Client: The target is a MoaD/ThiS family protein from Pyrodictiaceae: MSSCNTVWCLVLPRVKVVLFAVFREVAGWREKEVYVEDNVTVGELVDRILRDNPKLREVVEELRQKGFDYIVLVNGRHVDYLENRWNYILREGDRIAILPPAGGG

The starting nanobody, numbered sequentially along its chain, is: QVQLVESGGGLVQPGGRLRLSCAASGFTGPILYMQWYRQSPGTERELVAAIPTAEPVTDYGDSVKGRFTISRDNAKTTVYLEMNSLKPEDTATYYCSATTSIGDYWGRGTQVTVSS

Here is the predicted structure of the unmutated complex.
Amino acid sequence: MSSCNTVWCLVLPRVKVVLFAVFREVAGWREKEVYVEDNVTVGELVDRILRDNPKLREVVEELRQKGFDYIVLVNGRHVDYLENRWNYILREGDRIAILPPAGGG
Amino acid sequence: QVQLVESGGGLVQPGGRLRLSCAASGFTGPILYMQWYRQSPGTERELVAAIPTAEPVTDYGDSVKGRFTISRDNAKTTVYLEMNSLKPEDTATYYCSATTSIGDYWGRGTQVTVSS
């Protein structure tokens, strides 16, 4: 659910998701604005993005089979350095970047 | 106060090389990623390359993969675009862009012309 058509969505946080490299290529888009419900975490958003983009989910699954995981940046900071990590609650205007691993080089 | 200053454009022969620079200054918050876009007359602006500040993962437009390399300095306030094996199709105005949590910023652009 990357867009919203109801009055309730007019008050919901709006975040911008950006994809890099092979993730951008297989998804077919670079940036999308996504409306999220109150108290949605960055982990839940990423799960939603993967569910809504099957080719991207396939690539992520292939990387995991090879021992690699993707990278998520919240406003430029790696999710592992956030106080609440994957449980960080999204806010209006947040920018979320999803990147393939650098070490697969 | 916020400035993105591109340099390094010019006229070069096909097969030649150029190195573009973009210096960012005056930003009060962190830059999340920097990027190069280009535009020639009559076309839409297209992504050339992008680099996040926090990670060494780079992104390239399909038309420049293998020929162009984006990098940044140690202070992560200047990004470079090394352009090799230049083709007439690479002729465009090249724009530097910086994305922050509060907005997207653009330089004035630098002209690259590839012509015999």

Consultant: All the structures and binding outcomes here are computed predictions, and none comes from an experiment.

Client: The first mutant is Y33->W/T99->D. In the nanobody's CDR1, Y33 touches target V18 and F20 and hydrogen-bonds to E31. In CDR3, T99 rests against target R95.

Consultant: The pair is predicted to improve binding and becomes the reference. W33 gives up the hydrogen bond but reaches A97 as well as V18 and F20. D99 forms salt bridges with target K16 and R95, despite the like charge of E31 nearby. Wider nonpolar coverage and charge pairing could both help, though this mutant cannot separate them.

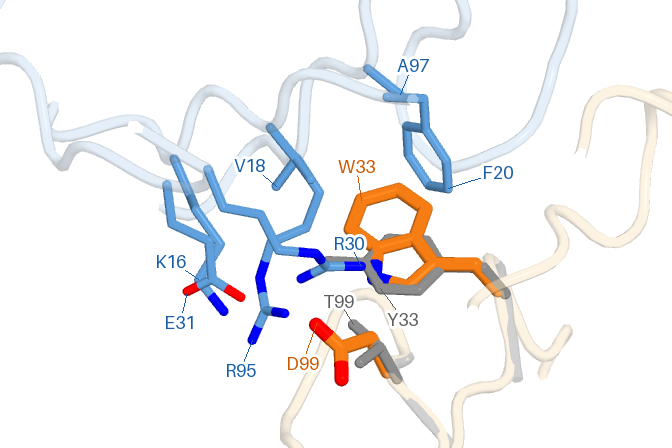
Y33->W/T99->D, with old side chains in gray, new ones in orange and target residues, including K16, V18, F20, R95 and A97, in blue. Here and below, any dashes link polar atoms that lie close in one sampled model; the text counts only contacts that most of the models share.

Client: What about P56->G? This CDR2 proline lies against target A102.

Consultant: The modelled interaction gets much weaker, and no reliable binding pose emerges. Glycine removes the ring and frees the backbone, so the loop may lose a shape it needs.

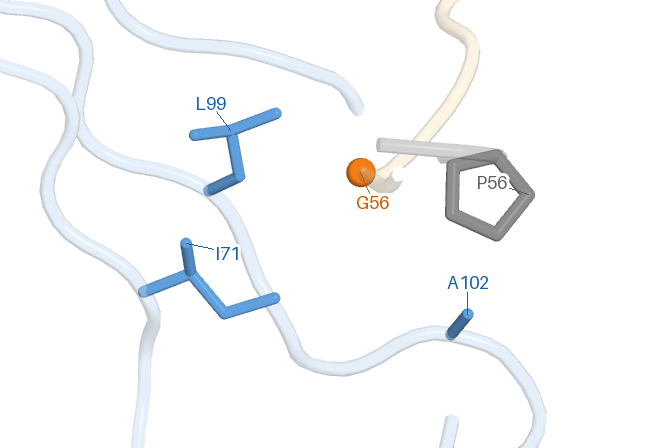
P56->G, overlaid on the reference pose, with target I71, L99 and A102.

Client: And P56->V, at that same contact with A102?

Consultant: This too is predicted to impair binding severely, leaving the placement uncertain. Since a nonpolar side chain is not enough, proline's backbone constraint probably matters, and P56 stays.

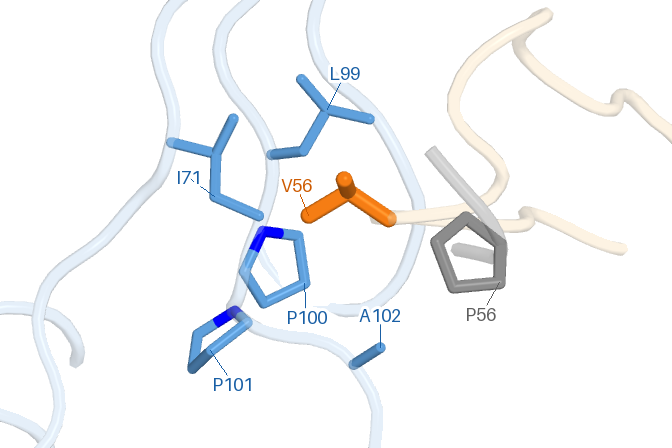
P56->V, overlaid on the reference pose, with target I71, L99, P100, P101 and A102.

Client: Next is L32->D/D99->L. L32 in CDR1 touches target N75 and R95, while D99 pairs with K16 and R95.

Consultant: The modelled interaction becomes far weaker. D32 touches N75 and G76 and makes its own salt bridge to R95, but L99 finds no lasting contact. W33 also loses A97, and binder D59 no longer packs against target R24. An acid at 32 apparently cannot replace one at 99, although either edit could be harmful.

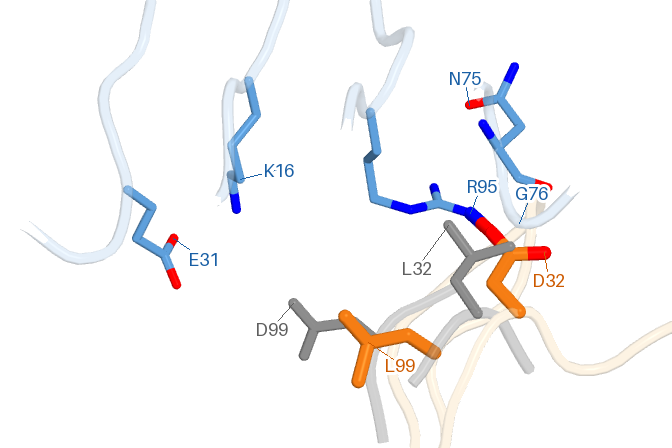
L32->D/D99->L, with target K16, E31, N75, G76 and R95.

Client: How does D59->R fare? D59 in CDR2 touches target F20, A21 and R24, hydrogen-bonds to the A21 backbone and forms a salt bridge with R24. It also sits near the negative E25.

Consultant: It is predicted to impair binding greatly, and the complex has no dependable pose. Arginine might seem to suit E25, but it would put a positive charge beside R24 and probably disrupt the bond to A21.

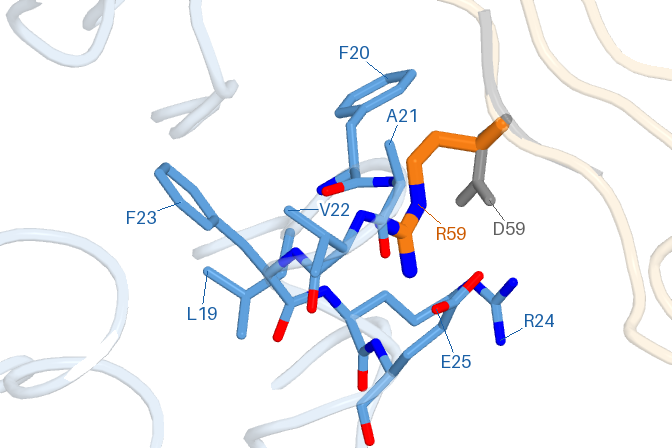
D59->R, overlaid on the reference pose, with target residues including F20, A21, R24 and E25.

Client: What happens with E55->V? This CDR2 glutamate lies against target I71 and L73.

Consultant: The modelled interaction gets stronger, making this the new reference. V55 keeps both contacts, and the nanobody's framework Y37 gains a hydrogen bond to target R30. A likely benefit is that two hydrophobic side chains no longer have a charged group pressed against them.

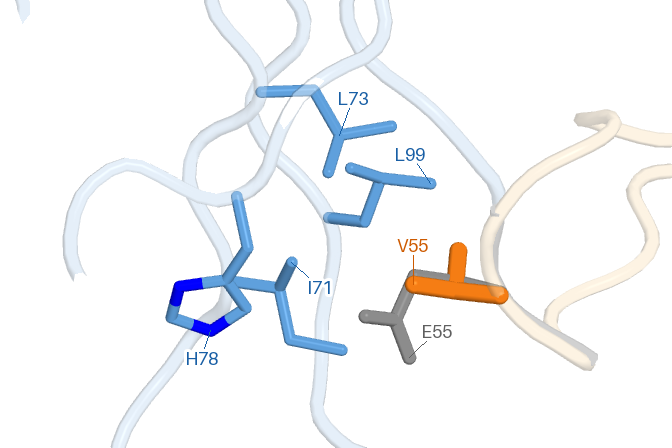
E55->V, with target I71, L73, H78 and L99.

Client: Consider A50->F/S101->T. A50 in CDR2 just grazes target F20 and R30, and S101 in CDR3 touches N75.

Consultant: Predicted binding falls sharply, with no convincing pose. A phenyl ring may not fit where alanine already brushes the target, but the threonine's share of the loss is unknown.

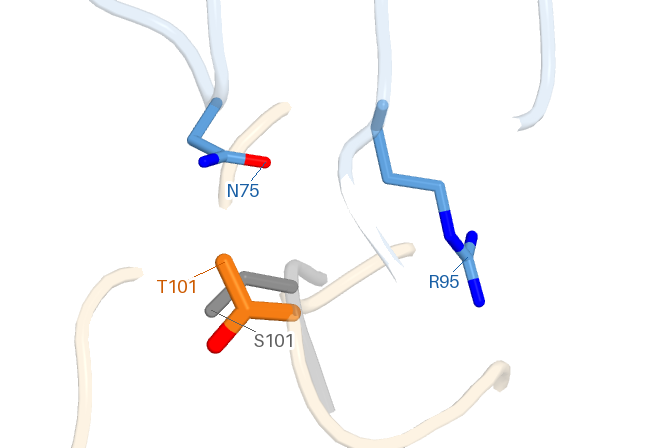
The S101->T edit, with target N75 and R95.

Client: And G29->V/I102->A? Neither G29 in CDR1 nor I102 in CDR3 has a persistent target contact.

Consultant: The modelled interaction is essentially unchanged, so the reference stands. Both new residues stay off the target, which probably explains the tolerance. Elsewhere, V55 loses target I71 and binder D104 comes near the like-charged E31.

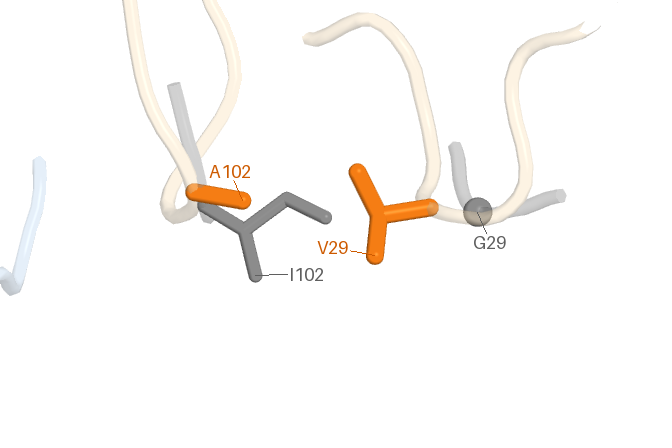
G29->V/I102->A, with no target residue close enough to be drawn.

Client: What does P52->F do? This CDR2 proline rests on target F20.

Consultant: It is predicted to impair binding heavily, and the nanobody cannot be placed with confidence. Stacking two aromatic rings sounds attractive, but the space next to F20 is probably too small.

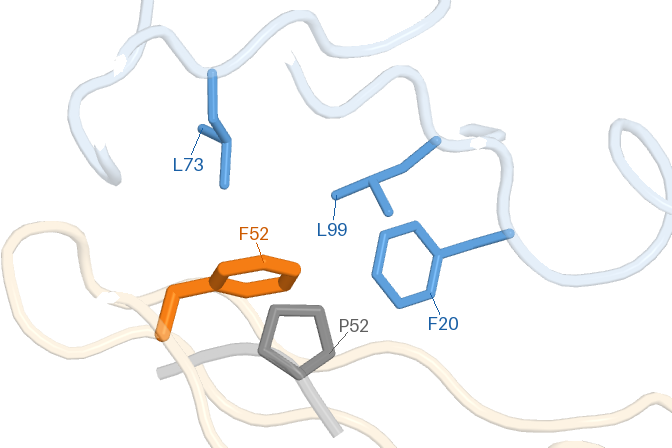
P52->F, with target F20, L73 and L99.

Client: Take D59->S/D99->Y. In the current reference, D59 holds target F20 and A21 and pairs with both R24 and R30. D99 pairs with K16 and R95.

Consultant: The modelled interaction gets much weaker, and no trustworthy pose remains. Losing the acids that face two positive patches is a plausible cause, though the damage cannot be divided between them.

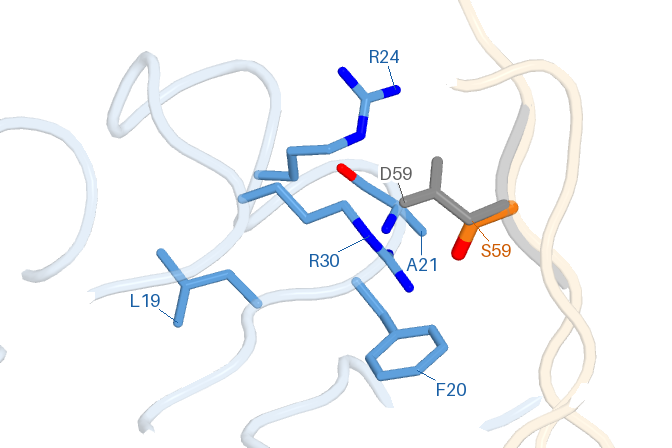
The D59->S edit, overlaid on the reference pose, with target L19, F20, A21, R24 and R30.

Client: What about L32->F/S101->E? Both old residues touch target N75, and L32 also touches R95.

Consultant: Together they are predicted to impair binding. F32 keeps leucine's contacts and adds G76, but E101 has no stable partner, and the backbone of binder T100 loses its hydrogen bond to R95. Either edit might nudge CDR3 out of position. Simply adding an acid near R95 does not ensure a salt bridge.

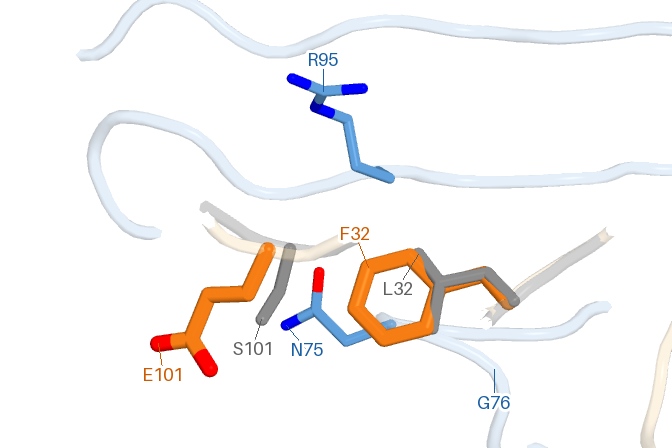
L32->F/S101->E, with target N75, G76 and R95.

Client: Next comes V57->I/D99->Y. V57 in CDR2 lies against target L99, P100 and A102, and D99 has its salt bridges to K16 and R95.

Consultant: The modelled interaction weakens greatly. I57 trades P100 for I71 and P101, while Y99 touches K16, V18 and R95 without pairing charges. D59 also stops packing against R24. Every mutant that removes D99 does much worse, which suggests its charge matters, but each carries a second edit.

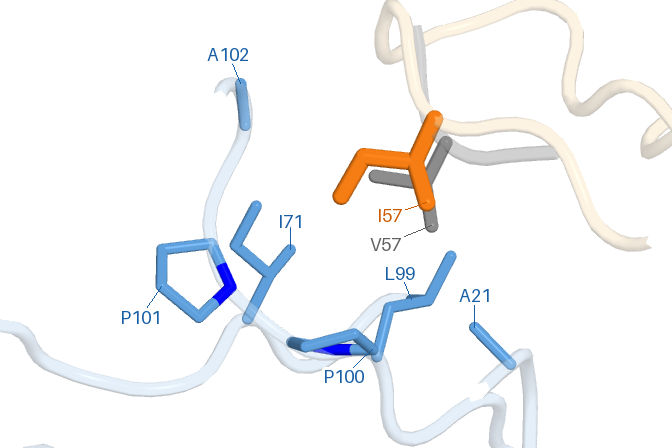
The V57->I edit, with target residues including I71, L99, P100, P101 and A102.

Client: And S101->L alone, where serine touches target N75?

Consultant: Predicted binding stays about level, and the edit is not kept. L101 still touches N75, while binder A50 settles against F20 and V55 loses I71. The position seems to have room for a larger side chain without rewarding it.

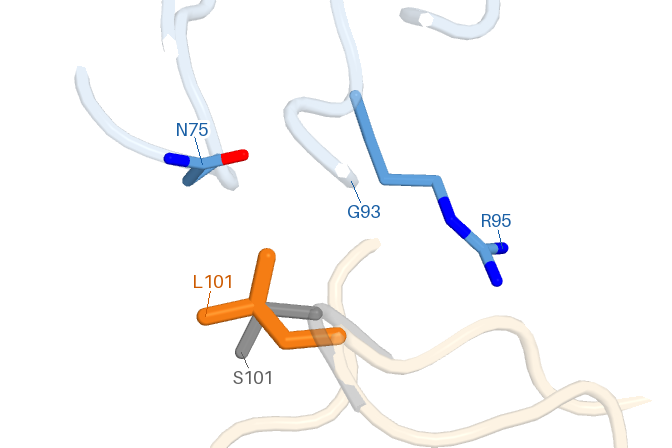
S101->L, with target N75, G93 and R95.

Client: What if W33->Y restores the original residue? The tryptophan covers target V18, F20 and A97.

Consultant: The modelled interaction gets weaker. Y33 keeps V18 and F20 but misses A97. This single edit isolates the value of W33 in the reference, probably because its larger ring system covers more of the nonpolar face of the target's strands.

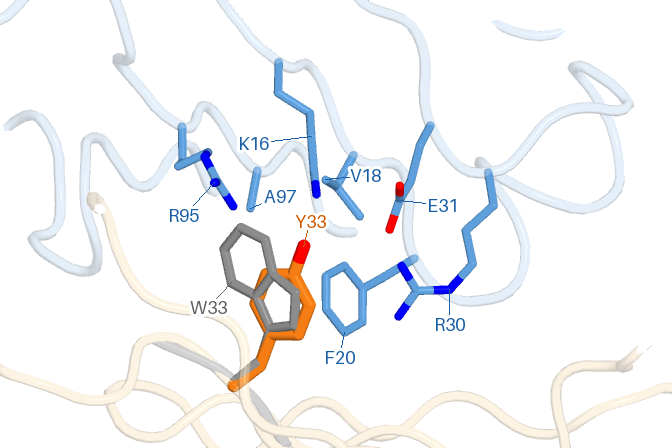
W33->Y, with target residues including V18, F20, E31 and A97.

Client: How about T58->E? This CDR2 threonine makes only glancing contact with target A21.

Consultant: There is no appreciable change in predicted binding, so T58 stays. E58 likewise only skims A21, and V55 loses I71. The side chain is probably too peripheral for its charge to matter.

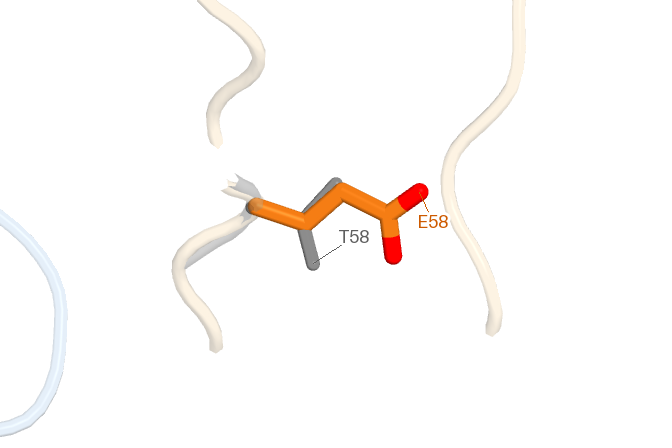
T58->E, with no target residue near enough to be drawn.

Client: And W33->L, replacing the ring that spans target V18, F20 and A97?

Consultant: That is predicted to impair binding substantially. L33 reaches only F20. Binder L32 gains G76 and A50 gains F20, but V55, V57 and D59 lose their packing against I71, P100 and R24, respectively. Hydrophobicity alone seems insufficient, since predicted binding declines from tryptophan to tyrosine to leucine as coverage shrinks.

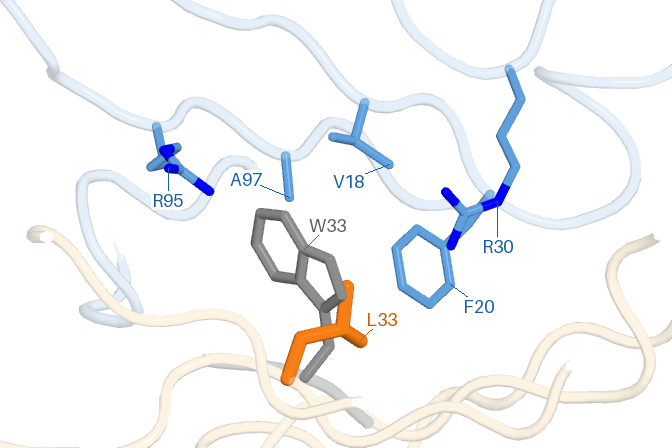
W33->L, with target V18, F20, R30, R95 and A97.

Client: What about P52->V, at the proline that sits on target F20?

Consultant: The modelled interaction gets stronger, and this mutant becomes the reference. V52 keeps the F20 contact and A50 now joins it, although V55 loses L73 and V57 loses P100. Compact valine may fit where phenylalanine does not, and let the loop settle around F20. The contacts alone do not clearly explain the gain.

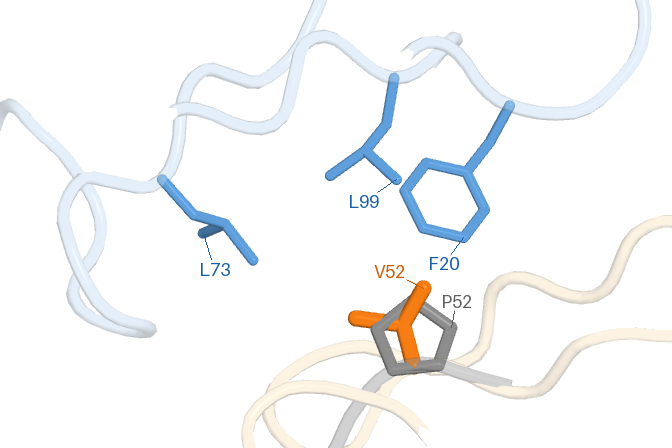
P52->V, with target F20, L73 and L99.

Client: Which design is best overall?

Consultant: The one carrying Y33->W/P52->V/E55->V/T99->D. It has a confidently modelled interface and is predicted to bind far better than the starting nanobody. Its sequence is: QVQLVESGGGLVQPGGRLRLSCAASGFTGPILWMQWYRQSPGTERELVAAIVTAVPVTDYGDSVKGRFTISRDNAKTTVYLEMNSLKPEDTATYYCSADTSIGDYWGRGTQVTVSS

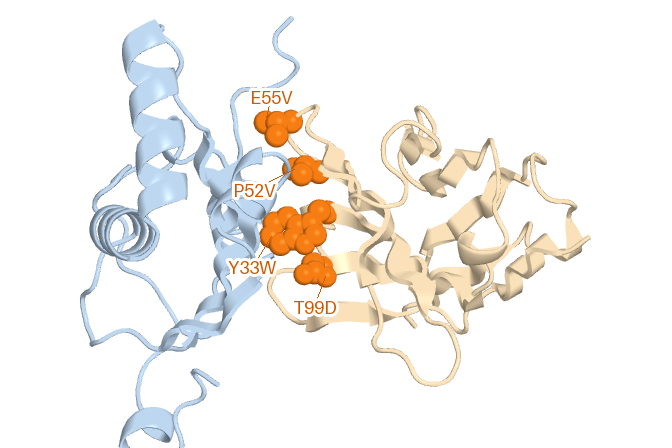
The whole final complex, with the target in pale blue, the nanobody in pale orange and the side chains that differ from the start as orange spheres.

Client: So what does this target want from a binder?

Consultant: The predictions favor a nonpolar center with acids on either side. At the center, binder position 33 does best with tryptophan, covering target V18, F20 and A97, while compact A50 and V52 flank F20. In CDR2, valine is preferred to glutamate at 55, although its contacts do not persist in the final model. P56 lies against target A102, and V57 against L99 and A102.

On one side, binder D59 pairs with target R24 and bonds to the A21 backbone, while Q35 and Y37 hydrogen-bond to R30. On the other, binder D99 and D104 pair with target K16 and R95, and the T100 backbone also holds R95.

The predictions argue against a smaller residue at 33, a bulky ring at 52, glycine or valine at 56, and a positive charge at 59. With less certainty, because those edits come in pairs, they also discourage bulk at 50 and losing the acid at 99. Positions 29, 58 and 102, and leucine at 101, show tolerance but no predicted gain.